# Mutating a nanobody against an Mrr-like N-terminal domain

The starting design was a 118-residue nanobody (VHH), modelled with its framework, CDR2 and CDR3 against a largely helical site on a Rhodobacterales protein containing a restriction system Mrr-like N-terminal domain. All structures, and all gains and losses in binding, are computational estimates rather than measurements.

Target: MIYREDQIRIEALIELSNSKSGTLTTTQLIELLEDRLAPNGKDAKIVDGRSDTYFSQKVRNLVSHRDQGLGLANQGLAIYNSEDESWTITEKGRNSIST

Starting nanobody: EVQLQESGGGLVQAGGSLRLSCAASGSISSNNVRGWYRQAPGKQREVVAVIFPSGFALYVDSVKGRFTISRDNAKNTVYLQMNSLKPEDTAVYYCNVRPVGSPRDEEWGKGTLVTVSS

Predicted starting complex, target first:
Amino acid sequence: MIYREDQIRIEALIELSNSKSGTLTTTQLIELLEDRLAPNGKDAKIVDGRSDTYFSQKVRNLVSHRDQGLGLANQGLAIYNSEDESWTITEKGRNSIST
Amino acid sequence: EVQLQESGGGLVQAGGSLRLSCAASGSISSNNVRGWYRQAPGKQREVVAVIFPSGFALYVDSVKGRFTISRDNAKNTVYLQMNSLKPEDTAVYYCNVRPVGSPRDEEWGKGTLVTVSS
């Protein structure tokens, strides 16, 4: 079973909205999404020549694709800080979620 | 404790429409994310659409433009309007609730079957 990036993006925004600080490192986000989504099969396999799984690579692809299409940064919902390797939900993101 | 009950599933021809409803009973905060998920035979349950307390909605690519999630907070009910249905939309559809800040309080409905025939 394979998760697509659009599915992972939706779940990631929800995890950010539930975090106390509004900030999660990519590693923290991967752990939370793995716990929730319980990837198996190919998604659980290590990518050849790398130290991460196909699933974790898709979570990292949210960073690569953040500024295009439905990317979280392009929508203004979250920002990525490359120095901390972290995502932070924006004021627009919080306001979109809250009443 | 919150209990969720889906309704509106059934058999429909490709190109047709269905509207799913999910009523919540019990004590429920309005500060929650409501969602529709689906599980086809032999597949993992996958998100279809979510709607935030504000009314902001997100969709997976395969349903965007065809499905609309909405909520009626006064009735504690979430809806999924499914238009232009395709055989690949065949699945058991589950609603859920995810309270903001309390992820351990997530609850799921029992599911409603949607079958789309060609």

Numbering is sequential along each chain, with no antibody scheme. The binder's CDR2 covered a hydrophobic patch formed by target I10, L13, I14, L77 and I97. Its CDR3 faced target E11, E15, N18 and R36, while its framework lay along the target's N-terminal stretch. Each mutant was compared with the parent, meaning the best design up to that point.

## S54D/L58T

In CDR2, S54 hydrogen-bonded to the backbone of target S96, and L58 rested on target I10. The double mutant was predicted to bind far worse and was dropped. It could not be placed reliably on the target. A charge beside the backbone or lost hydrophobic cover could each be responsible.

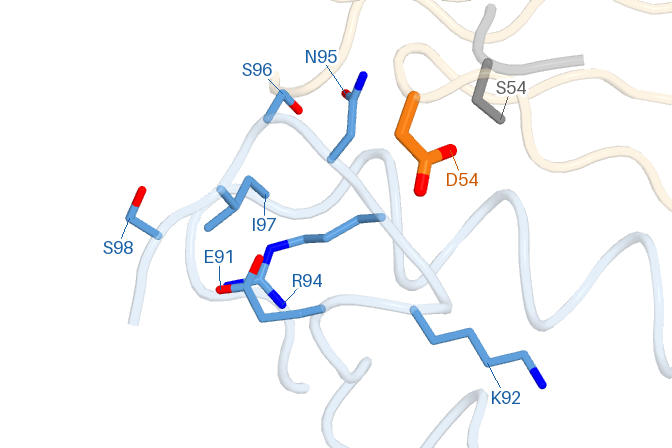
S54D near target N95, S96 and I97, with the old side chain gray, the new one orange and target residues blue. Only one of the repeated predictions is pictured each time, with dashes for its possible hydrogen bonds; the text follows the consensus of the predictions, so the two can differ.

## R98K

R98 in CDR3 formed salt bridges with target E11 and E15 and lay against target I14 and R36. With lysine there, binding would probably be compromised, so the starting design stayed. K98 lost those contacts but remained near the like charge of target R36, which also lost its bonds to binder Y37 and E106. In this pose, lysine apparently could not replace arginine's longer reach.

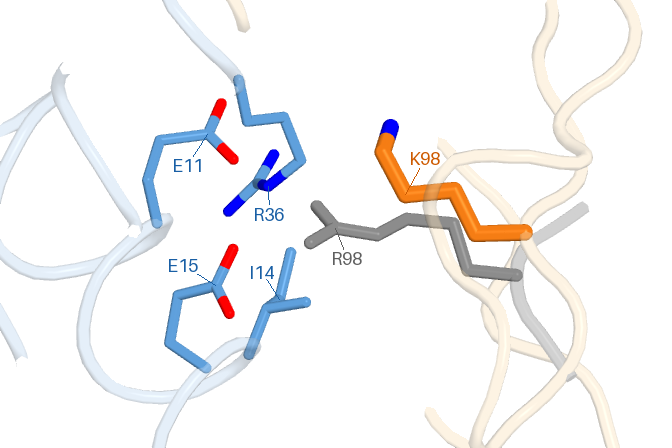
R98K with target E11, I14, E15 and R36.

## F52I/V100E

F52 in CDR2 covered target L13, I14 and I97, while V100 in CDR3 only grazed target S17 and N18. With both mutations introduced, predicted affinity fell, and neither was kept. The binder shifted, I52 met target G93 instead, and E100 made little contact. Leaving the hydrophobic patch was a plausible cost.

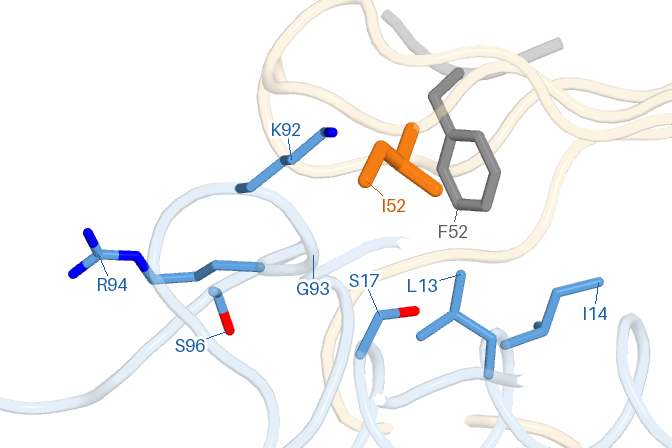
F52I with target L13, I14, G93 and S96.

## L58Y/R98K/G101P/S102A

L58 touched target I10, R98 paired with target E11 and E15, and the backbone of G101 bonded to target N18. Neighbouring S102 had no lasting contact. The predicted outcome was an improvement, and this mutant became the parent.

In a shifted pose, Y58 hydrogen-bonded to target D6 and R9 and lay across target I10 and L70. K98 now reached target E11, P101 only brushed target N18, and A102 stayed free. Tyrosine's broader coverage may have helped, as may proline's stiffening of the loop, but neither was isolated. Since R98K alone had hurt, its surroundings evidently mattered.

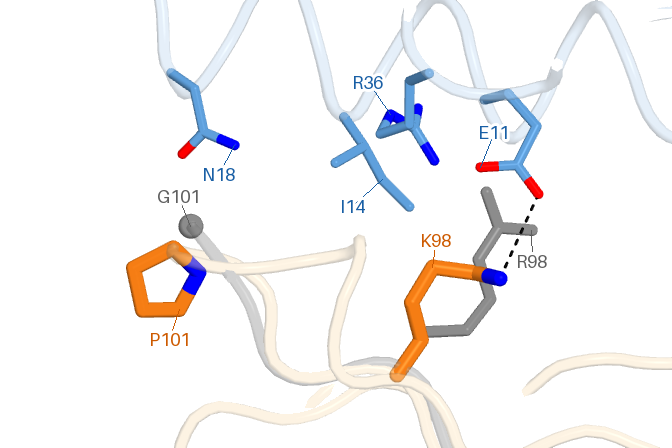
R98K and G101P with target E11, I14, N18 and R36, the old binder overlaid on the new pose.

## V50F/S54A/F56W

Within CDR2, V50 touched target I10, S54 bonded to the backbone of target N95, S96 and S98, and F56 lay on target L77 and S96. Introducing these mutations decreased predicted affinity, so the parent stood. Both new rings gained contacts, but A54 lost the hydrogen bonds. Extra bulk perhaps could not make up for the serine's anchoring.

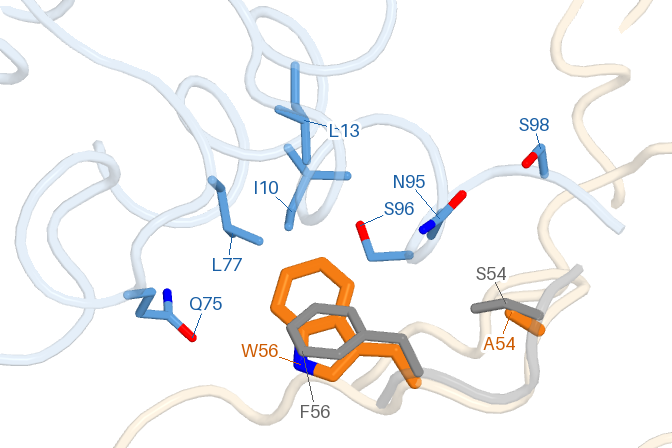
F56W and S54A with target I10, L77, N95, S96 and S98.

## V50L/R104Y

V50 sat against target I10, and R104 in CDR3 made a salt bridge with target D35 beside target R36. A binder carrying both mutations was expected to bind much more weakly, and it was discarded. L50 hardly reached the target, Y104 found no stable partner, and binder Y58 lost its hydrogen bonds. The missing charge pair and a poorer fit at 50 were both likely contributors.

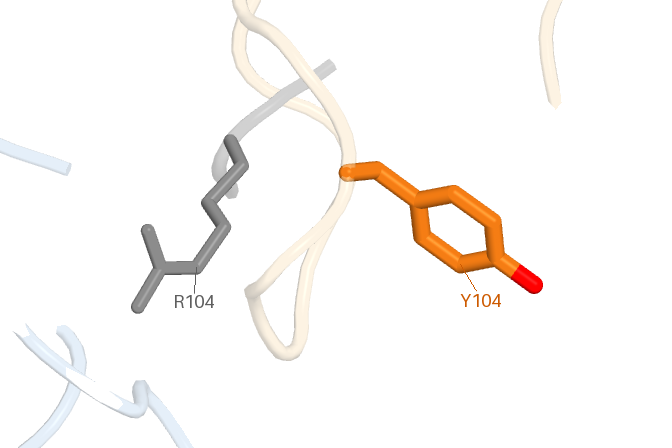
R104Y, the old binder overlaid on the new pose, with no target residue close enough to draw.

## S30H/F52Q/Y58G/K98R

S30 in CDR1 skimmed target T99, and F52 covered target L13, S96 and I97. Y58 spanned target D6, R9, I10 and L70, while K98 paired with target E11. With these mutations, binding would probably be severely compromised, and the parent was retained. No dependable binding pose emerged. Removing both aromatic rings from the hydrophobic patch was the likeliest cause.

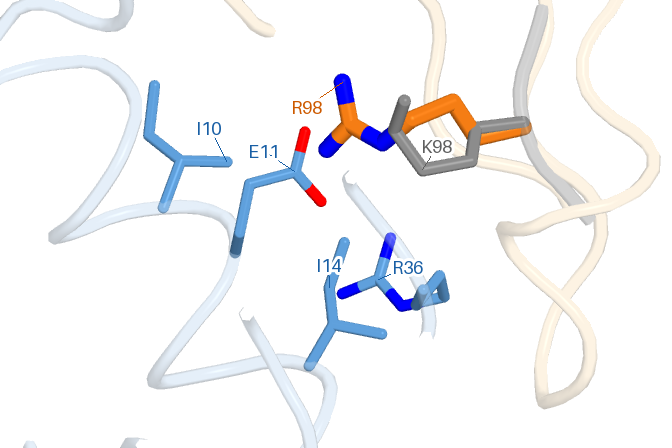
K98R with target I10, E11, I14 and R36, the mutant overlaid on the parent's pose.

## F52H/S54T/Y58D

F52 and Y58 covered the target's hydrophobic patch, and S54 held the backbone around target S96. With all three replaced, predicted affinity dropped sharply, and the set was rejected. The model again settled on no reliable arrangement. Histidine and aspartate are probably too polar for this surface, though threonine's extra methyl could also have interfered.

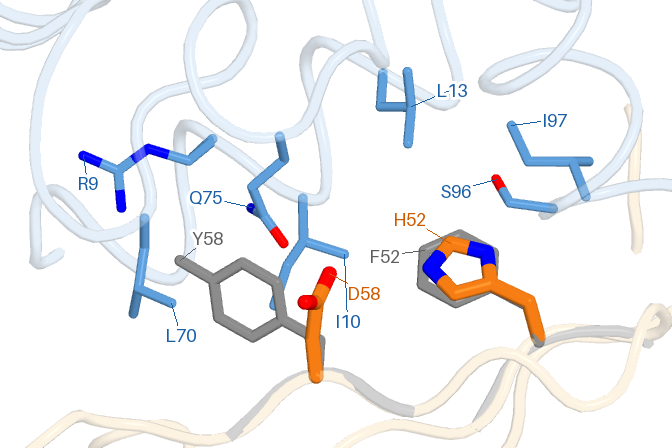
Y58D and F52H with target R9, I10, L13, L70 and I97, the mutant overlaid on the parent's pose.

## P53Y

P53 in CDR2 rested against target I97 and T99. The computed result was a decline in binding, so proline stayed. Y53 traded that packing for a backbone hydrogen bond with target I97, and binder Y58 lost its bond to target R9. Proline's compact, rigid ring probably suited this turn better.

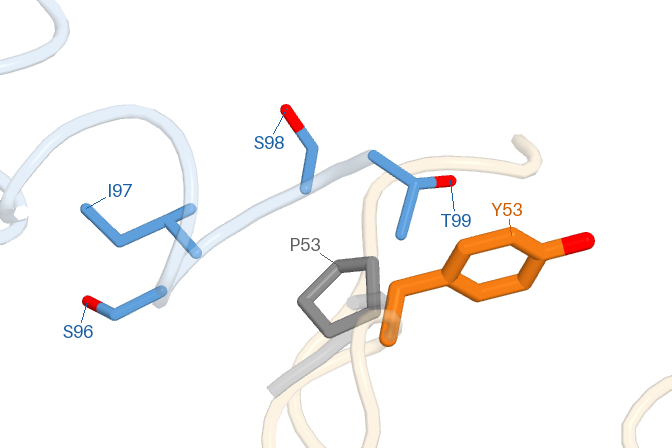
P53Y with target S96, I97, S98 and T99.

## Y58M

Y58 hydrogen-bonded to target D6 and R9 and touched target I10 and L70. Introducing methionine increased predicted affinity, making this the new parent. M58 lay against target R9 and I10 with no hydrogen bonds, so tyrosine's were evidently dispensable. A flexible nonpolar chain may have fitted more comfortably, but the contacts alone did not explain the gain.

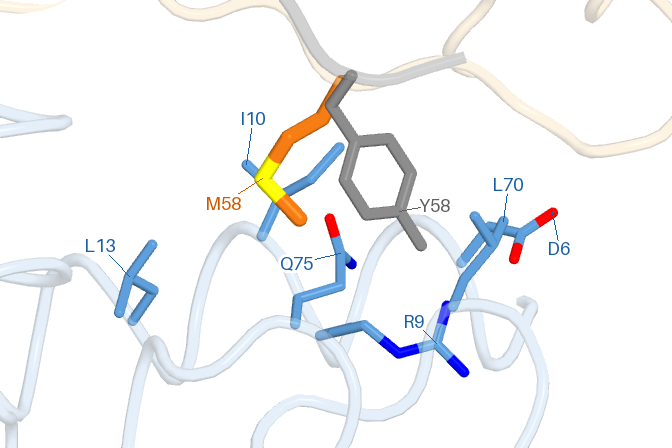
Y58M with target D6, R9, I10 and L70.

## N32T/F52L/M58Y

N32 in CDR1 had no persistent contact, F52 now touched only target I97, and M58 lay on target R9 and I10. The triple mutant was expected to bind more tightly and took over as parent.

T32 stayed clear of the target, while L52 reached target I10, S96 and I97. Y58 returned in a different arrangement, against target I10 and L70 and hydrogen-bonded to target Q75. Binder F56 let go of target L77 and S96. The smaller leucine may have allowed tyrosine a better fit, although the mutations were not separated.

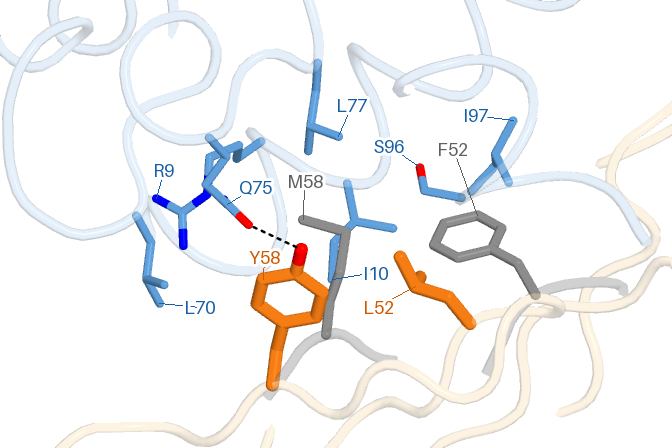
M58Y and F52L with target I10, L70, Q75, S96 and I97.

## V50L/Y58E/Y59F/P103W

V50 and Y58 shared target I10, Y59 in CDR2 grazed target D6, and P103 in CDR3 nestled against target I14 and R36. With these mutations, binding would probably be far weaker, so none was carried forward. The binder moved, L50 and E58 were both off target I10, and W103 made only glancing contacts. E58 gained a salt bridge with target R9 and the F59 backbone bonded to target Q75, apparently too little to offset the lost packing.

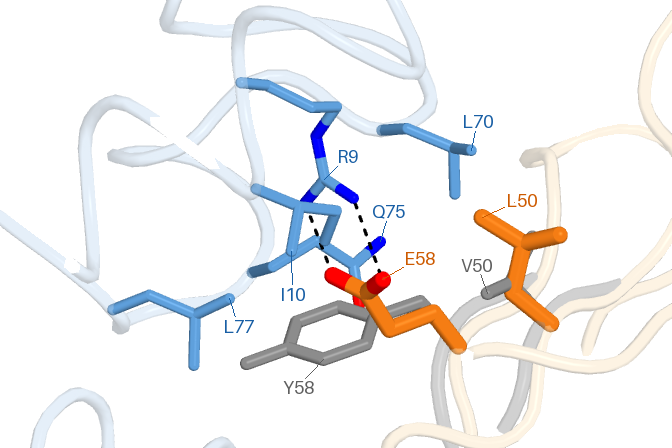
Y58E and V50L with target R9, I10, L70 and Q75, the old binder overlaid on the new pose.

## Y58L/K98R/P101G

Y58 contacted target I10, L70 and Q75, K98 paired with target E11, and P101 brushed target N18. With the starting residues restored here, predicted affinity fell steeply, and the parent stayed. R98 regained its bridges to target E11 and E15, but the binder shifted. L58 touched only target L13, and framework Q44 lost target I2 and N40. Recovering the old charge network seemingly did not repay those losses.

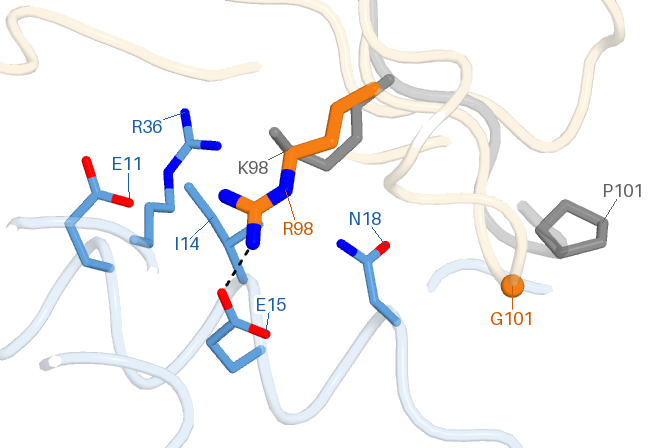
K98R and P101G with target E11, E15, N18 and R36, the old binder overlaid on the new pose.

## V33F

V33 in CDR1 lay just at the edge of target I10 and I14. The predicted outcome for phenylalanine was a large decline, and valine was kept. F33 did contact target I10, I14 and I97, and the main loss elsewhere was between binder V47 and target R4. These contacts did not explain so large a drop, though crowding is possible.

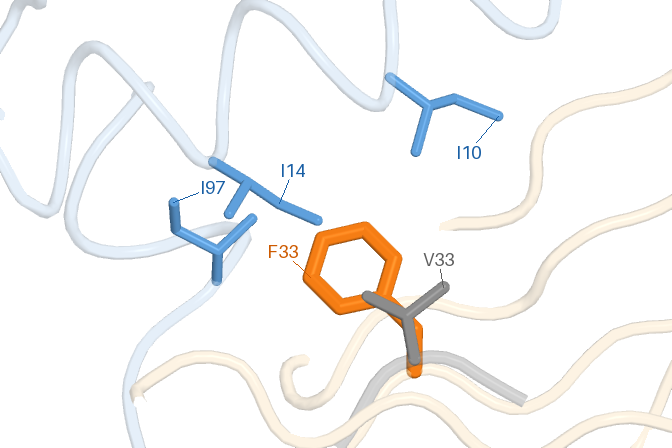
V33F with target I10, I14 and I97.

## L52F/Y58L/K98R

L52 and Y58 both touched target I10, and K98 paired with target E11. Introducing these reversions greatly decreased predicted affinity, so they were dropped. In the altered pose, neither F52 nor L58 held target I10, and R98 paired with target D6, near the like charge of target R4. The binder seemed to have slipped out of register with the helix.

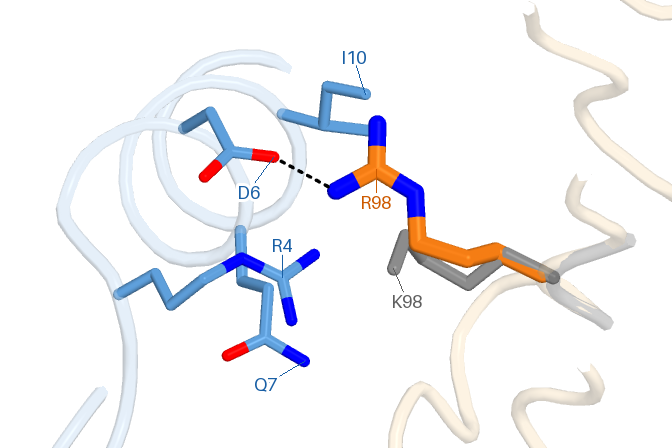
K98R with target R4, D6, Q7 and I10, the old binder overlaid on the new pose.

## F56E/V100I

F56 no longer had a consistent contact, while V100 touched target I97 and bonded through its backbone to target N18. This pair was expected to strengthen binding, and the mutant became the parent. I100 settled against target I14, E56 remained free, and binder N31 gained a bond to the backbone of target T99. Better cover of target I14 may have helped, as may replacing an idle aromatic ring with a polar group.

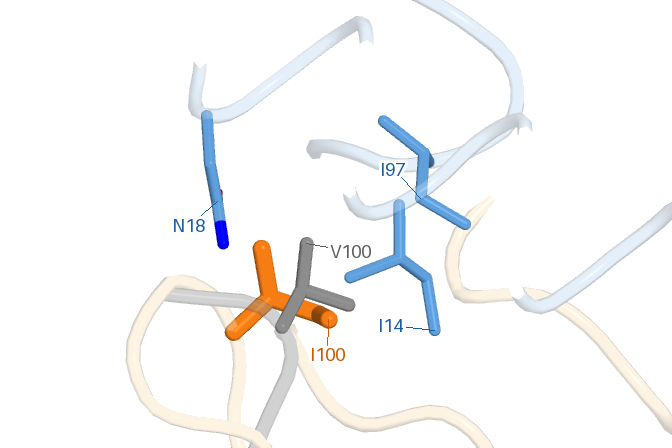
V100I with target I14, N18 and I97.

## P103H

P103 sat against target I14 and R36. With histidine there, binding would probably be badly compromised, and the parent was retained. The mutant had no trustworthy pose. As with tryptophan earlier, a larger side chain may not have fitted, or the loop may have needed proline's rigidity.

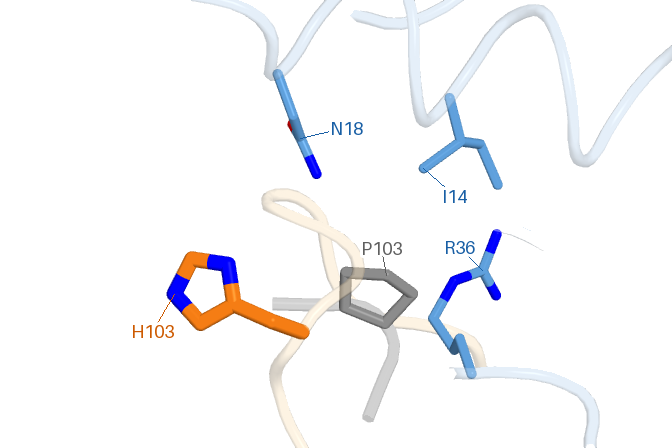
P103H with target I14, N18 and R36, the mutant overlaid on the parent's pose.

## What this target wants from a binder

The best design carried N32T/F52L/F56E/L58Y/R98K/V100I/G101P/S102A. It was predicted to bind far better than the start, with a confidently modelled interface.

Final nanobody: EVQLQESGGGLVQAGGSLRLSCAASGSISSNTVRGWYRQAPGKQREVVAVILPSGEAYYVDSVKGRFTISRDNAKNTVYLQMNSLKPEDTAVYYCNVKPIPAPRDEEWGKGTLVTVSS

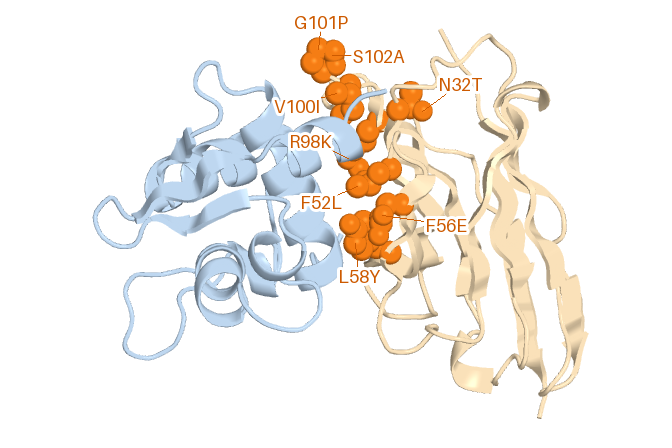
The final complex, with the target pale blue, the binder pale orange and side chains that differ from the start as orange spheres.

The predictions favored well-fitted hydrophobic cover of target I10, I14 and I97, supplied by binder V50, L52, P53, Y58, I100 and P103. Position 58 suited methionine or tyrosine, depending on its neighbours. Binder S54 anchored CDR2 to the backbone of target S96, and every mutant replacing it did worse, though always alongside other mutations.

Around that core, the models favored binder K98 opposite target E11, R104 opposite target D35, and E46 opposite target R4. Lysine's advantage appeared only in combination with other changes. Framework Y37, Q44, R45, V47 and W108 held the target's N-terminal stretch and were never mutated.

The predictions argued against mutants with strongly polar residues at 52, small or acidic ones at 58, or extra bulk at 33, 50, 53 and 103. Of these, only 33, 53 and 103 were tested alone. More contacts did not reliably mean better predicted binding, so the side chains to favor are those that fit the hydrophobic patch while leaving the surrounding anchors in place.